Engineer: The target is a MarR family transcriptional regulator from the DPANN group.

Target sequence: MSGSDSIKEANNIIDYLDHLKDEIREELDDHLESINENTEEIAIQNSAVSEIDNRLNKLEEKMDRIHFMFKQLIAKSLISVELSKKEQQVFLILYTHDGFLGMEGLSPKANLSRSAVEDALVSLMDKGIPIEREIIDKDVYFRLNQDFRLRQAKDSIVRIDPDVKRQFQNTLLRKFFQSET

Starting binder sequence: SSSRESPAQLLARLKRALANKAFSDDPDELKEVADEVVEILRQRADEEDVRAFEEKYEDIKSNGDDDPEELRDLIFDMAIAARIAIRNAANQ

Analyst: Every structure and every effect on binding discussed here is computed, not measured.

Engineer: The first round makes F23->Y and F53->M in the binder. F23, in a loop, rests against the target's R174, and F53, in helix 3, against its A153 and K154. What happens?

Analyst: The modelled interaction gets weaker, so the starting design remains the template. Y23 shifts to the target's N170 and L173, M53 keeps the same partners, and binder K15 loses its packing against target Q178. The shifted loop or the missing ring at 53 could be responsible.

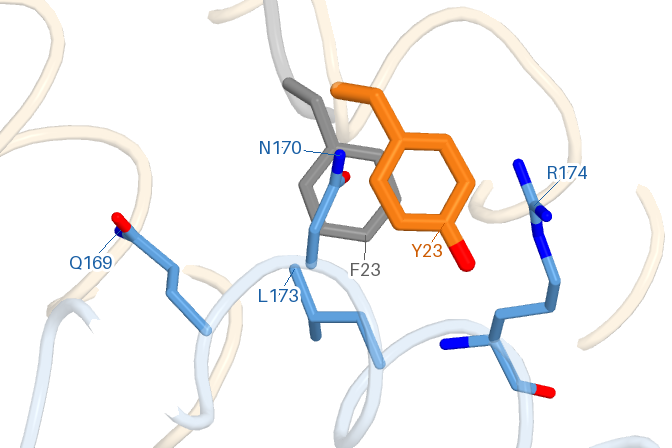
F23->Y near target N170, L173 and R174, with the old side chain gray, the new one orange and target residues blue. The close-ups each come from a single predicted structure, whose polar contacts are dashed; a bond that most other predictions lack is treated as absent in the text.

Engineer: What about R72->M and I80->V, both in helix 4? R72 only grazes target Q169, while I80 sits against target Y95 and T96.

Analyst: Predicted binding holds level, and the template stays. M72 finds the target's L173, while the shorter V80 keeps Y95 but loses T96. A small gain may offset a small loss.

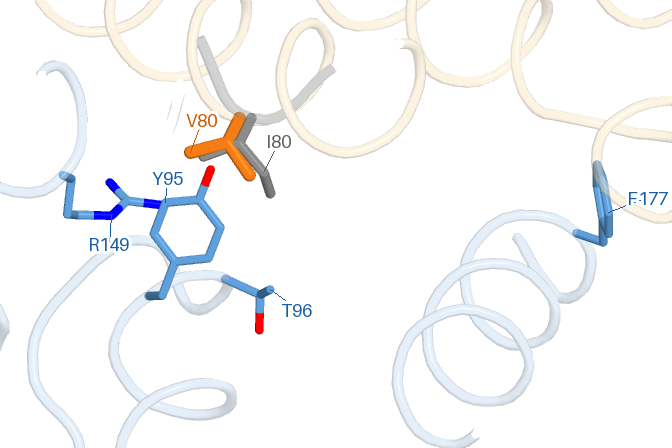
I80->V beside target Y95 and T96.

Engineer: Next come K56->E and R83->V. K56, in helix 3, hydrogen-bonds to the target backbone at A153 and K154. R83, in helix 4, bonds to the backbone of target T96, forms salt bridges with D98 and E180, touches F177 and lies near the like-charged R149.

Analyst: This pair scores far below the template and is dropped. The model cannot place the binder reliably, so there are no new contacts to read. Neither glutamate nor valine can donate those hydrogen bonds, which may matter, but the blame cannot be divided.

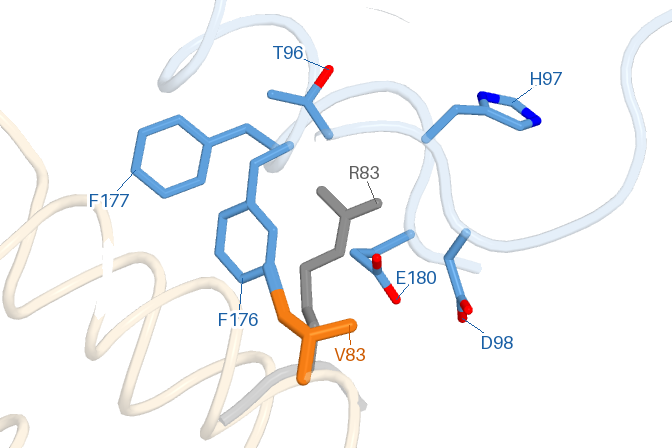
R83->V with target T96, D98, F177 and E180.

Engineer: And R83->Q with I84->V? The neighboring I84 leans on the target's R149 and L150.

Analyst: Together they are predicted to strengthen binding, and both enter the template. Q83 lies against target D98 and hydrogen-bonds to R149, while V84 keeps only R149. A neutral amide plausibly suits a spot between opposite charges, replacing repulsion from R149 with a bond, though the valine may contribute too.

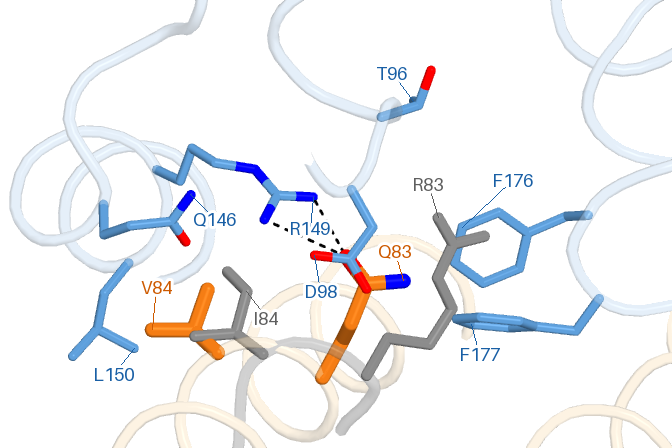
R83->Q and I84->V among target D98, R149 and L150.

Engineer: How about A19->P and R87->I? A19, in helix 1, touches target Q178, and R87, in helix 4, has a salt bridge to target D98.

Analyst: That design is less likely to bind, by the model, so neither edit stays. P19 has no lasting target contact, and I87 touches D98 without pairing with its charge. Proline lacks the backbone hydrogen that helices rely on, so local distortion is one possible cause, and the lost salt bridge is another.

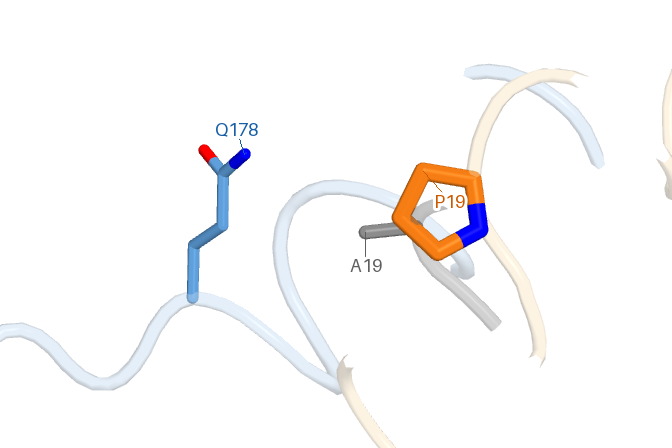
A19->P near target Q178.

Engineer: Now F23->Y is paired with F53->I. In the starting design, those rings met target R174 and the A153 and K154 patch, respectively.

Analyst: The modelled interaction is essentially unchanged, as is the template. Y23 contacts the target's L173 and R174 and hydrogen-bonds to the R174 backbone, while I53 retains only K154. Tyrosine can apparently be accommodated, but with a different template and partner edit, this doesn't settle what hurt in round one.

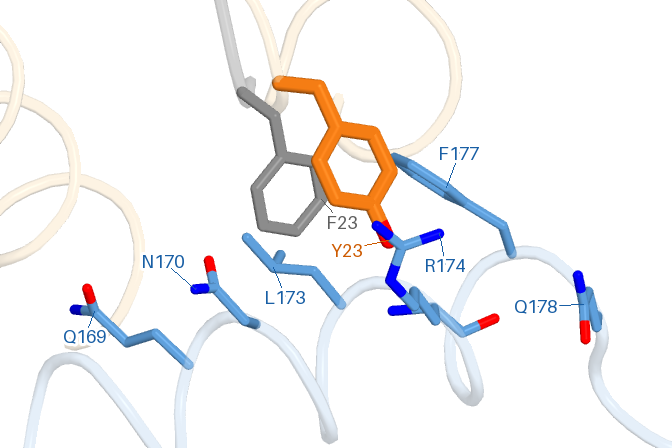
F23->Y beside target L173 and R174.

Engineer: What do V33->A in helix 2 and A52->F in helix 3 do? Neither old residue touches the target consistently.

Analyst: They are predicted to boost binding, and both are carried forward. A33 still makes no regular contact, but F52 settles against target K154, and binder A19 and F23 gain contact with target F177. A ring covering the long hydrocarbon stretch of a lysine is a reasonable explanation, although an indirect effect of A33 remains possible.

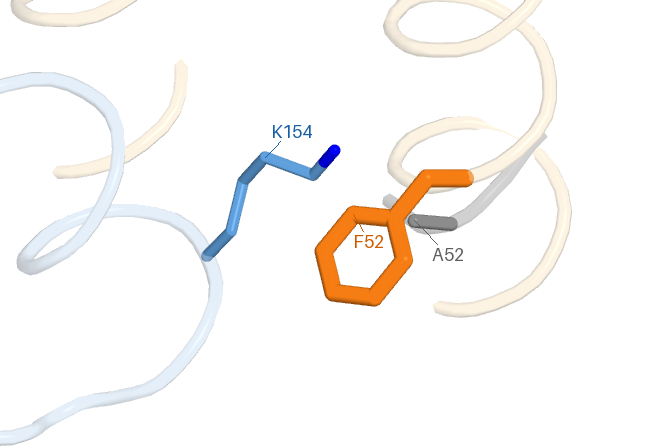
A52->F next to target K154.

Engineer: Take S3->A and E69->D. S3 is in a loop with no regular target contact, and E69, in helix 4, lies against target R166.

Analyst: The result scores level with the template, which is retained. A3 finds no partner either, and D69 still meets R166. The reach of this acid seems to matter little.

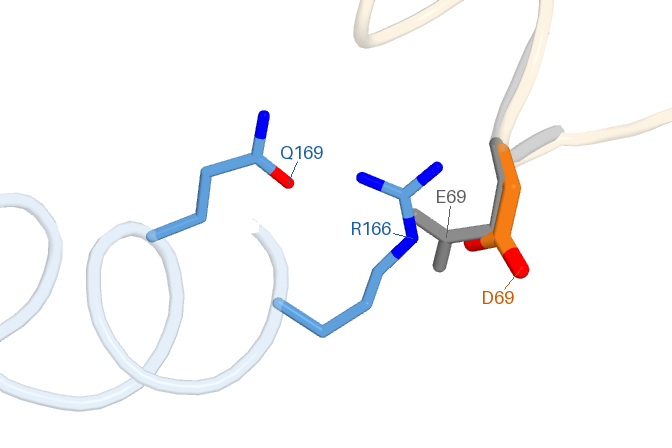
E69->D near target R166 and Q169.

Engineer: Then A81->V and Q83->E, in helix 4? A81 just brushes target L150, and Q83 touches target D98 while bonding to R149.

Analyst: The modelled interaction gets much weaker, and the pair is discarded. V81 presses against L150, and E83 forms a salt bridge with R149 but brings its negative charge close to D98. That repulsion may outweigh the bridge, or valine may crowd a space that fits alanine.

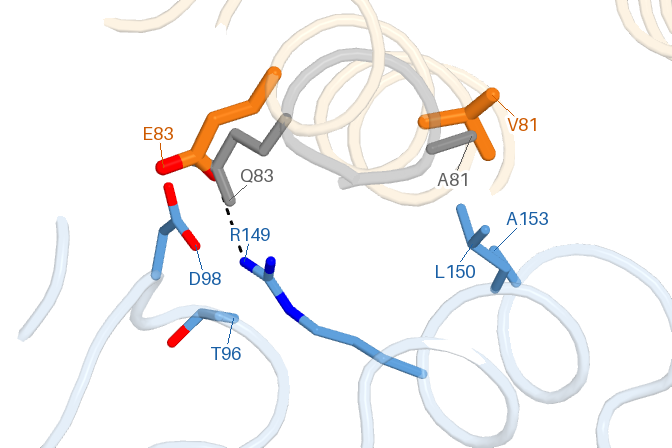
Q83->E and A81->V with target D98, R149 and L150.

Engineer: What if E69->D comes with R87->E? The old residues meet target R166 and, through a salt bridge, target D98.

Analyst: No real change in binding is predicted, so the template stands. D69 stays with R166. E87 lies near the like-charged D98, but gains a salt bridge to target R143 and a hydrogen bond to Q146. These new partners probably compensate, which the isoleucine tried there could not have done.

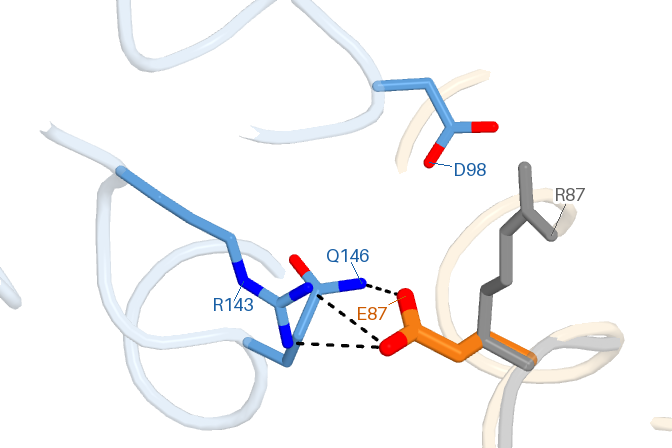
R87->E among target D98, R143 and Q146.

Engineer: Consider E69->L and Q83->M. Again, E69 touches target R166, and Q83 meets target D98 and R149.

Analyst: By the model, this is about as likely to bind as the template, and it isn't adopted. L69 remains against R166, while M83 gives up both partners for target F177, which binder A19 and F23 stop touching. So the bond to R149 appears replaceable by hydrophobic contact, and position 69 seems not to need a charge.

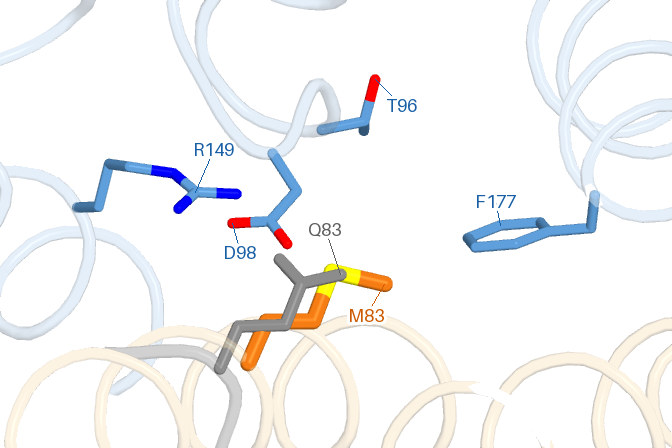
Q83->M with target D98, R149 and F177.

Engineer: How do L18->V and F53->N fare? L18, in helix 1, rests on target F177, and F53 covers target A153 and K154.

Analyst: They are predicted to diminish binding sharply and are left out. No trustworthy bound arrangement emerges. Valine shortens one hydrophobic contact and asparagine makes another polar, and both are less favorable in helices than the residues they replace. Either edit could account for the drop.

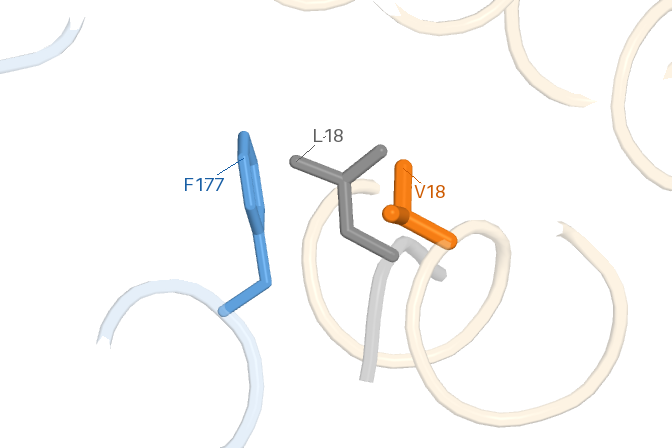
L18->V near target F177.

Engineer: Now F76->M and I80->V, in helix 4. In this template F76 touches target L173, and I80 touches target Y95, T96 and R149.

Analyst: The pair scores above the template and becomes the new one. M76 contacts the target's T96, K165 and F168, while V80 keeps all three partners. Flexible methionine may fit this surface better than a rigid ring. I80->V brought no net gain in round two, which hints at M76, but that was a different background.

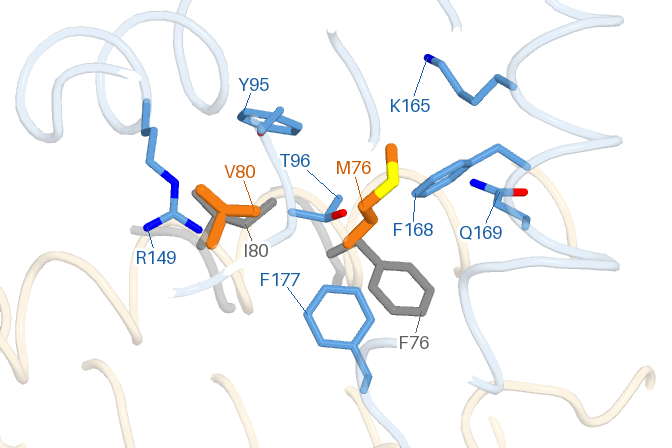
F76->M and I80->V among target Y95, T96, R149, K165 and F168.

Engineer: What about F23->V and D73->S? F23 now lies against target L173 and R174. D73, in helix 4, has a salt bridge to target K165 and a hydrogen bond to Q169.

Analyst: The modelled interaction holds steady, and the template is kept. V23 retains R174 alone, and S73 hydrogen-bonds to K165. The ring and the salt bridge both seem dispensable here, perhaps because each replacement preserves one partner.

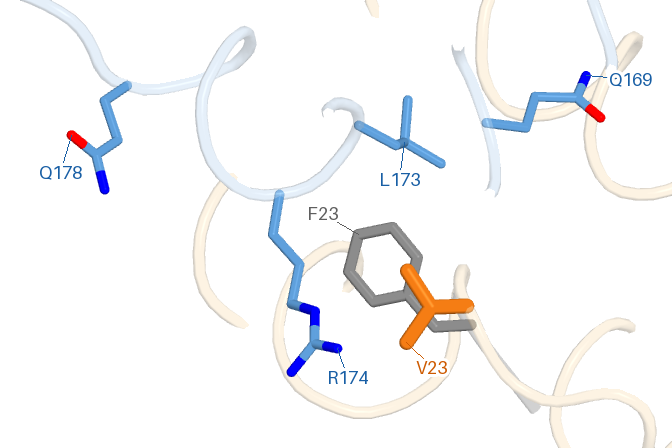
F23->V near target L173 and R174.

Engineer: And F23->V with F52->I? Those rings touch the target's L173 and R174, and its K154, respectively.

Analyst: This scores about even with the template, so neither edit is taken. V23 again keeps R174, and I52 only skims K154. Binder K56 regains its hydrogen bonds to the target backbone at A153 and K154, which may make up for the missing ring at 52.

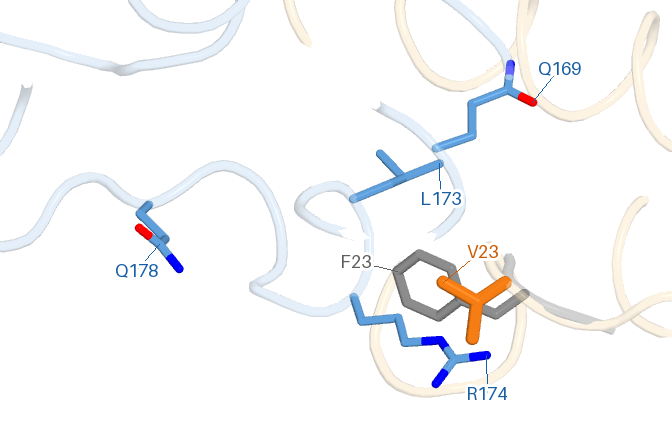
F23->V with target Q169, L173 and R174.

Engineer: Next, F23->Y and D77->L. F23 meets target L173 and R174, while D77, in helix 4, hydrogen-bonds to target Y95 and touches A153.

Analyst: The pair is predicted to weaken binding greatly, and the template stays. Y23 keeps both contacts. L77 still touches A153 but cannot bond to Y95, and binder M76 loses target K165. Since tyrosine at 23 was tolerated in round six, the likelier cause is leucine leaving the Y95 hydroxyl without its partner.

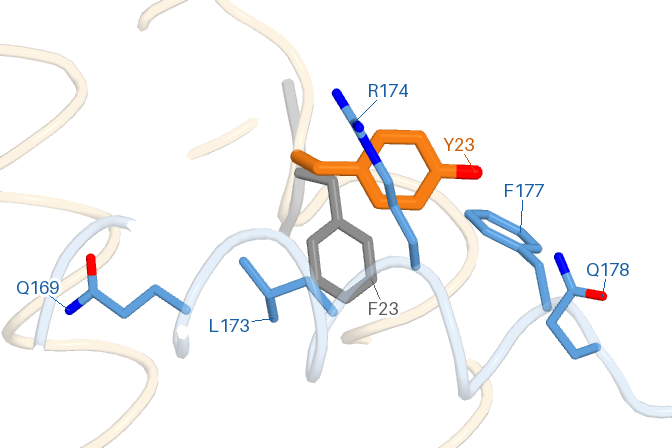
F23->Y alongside target L173, R174 and F177.

Engineer: What happens with A81->V and Q83->H? A81 makes glancing contact with target L150, and Q83 touches target D98 and bonds to R149.

Analyst: The design is much less likely to bind, by the model, and is set aside. V81 and binder V84 both come against L150, while H83 keeps D98 but loses the R149 bond. Methionine lost that bond without a net cost, and both rounds with V81 fall steeply, so crowding at 81 is a suspect. It never appears without an edit at 83, however.

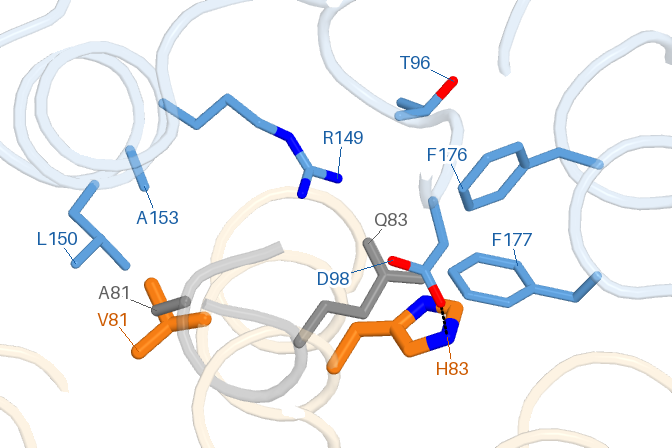
Q83->H and A81->V beside target D98, R149 and L150.

Engineer: Which design comes out best overall?

Analyst: The template from round thirteen, carrying V33->A, A52->F, F76->M, I80->V, R83->Q and I84->V. It scores far above the starting design, and its interface is predicted with confidence.

Final binder sequence: SSSRESPAQLLARLKRALANKAFSDDPDELKEAADEVVEILRQRADEEDVRFFEEKYEDIKSNGDDDPEELRDLIMDMAVAAQVAIRNAANQ

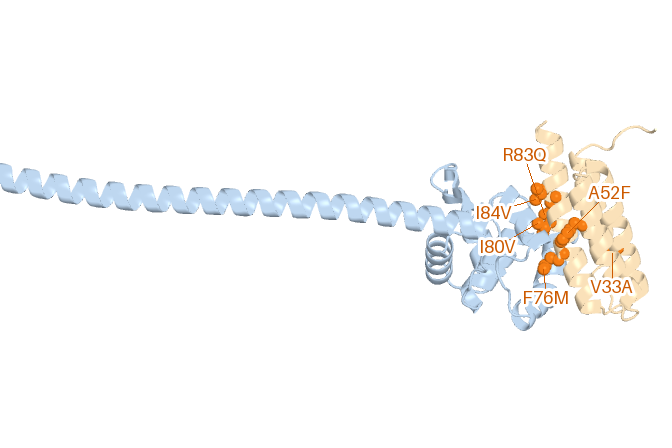
The final complex, with the target pale blue, the binder pale orange and side chains that differ from the start as orange spheres.

Engineer: So what does this target want from a binder?

Analyst: The predictions favor an interface carried by binder helix 4: flexible, hydrophobic M76 against target T96, K165 and F168, compact V80 against Y95, T96 and R149, and a hydrogen-bond acceptor, D77, for Y95. Small side chains suit 81 and 84. Neutral glutamine or methionine works at 83, and 87 does well with a charge that finds a partner, target D98 or R143.

On the flanks, they favor hydrophobic binder residues, with L18 on target F177 and F52 and F53 around target K154, where binder D49 adds a salt bridge. Binder positions 23, 69 and 73 are more forgiving.

Judging from paired edits, the main things to avoid are leucine at 77, valine at 81, valine, glutamate or histidine at 83, glutamate at 56, proline at 19, isoleucine at 87, and shrinking 18 while making 53 polar.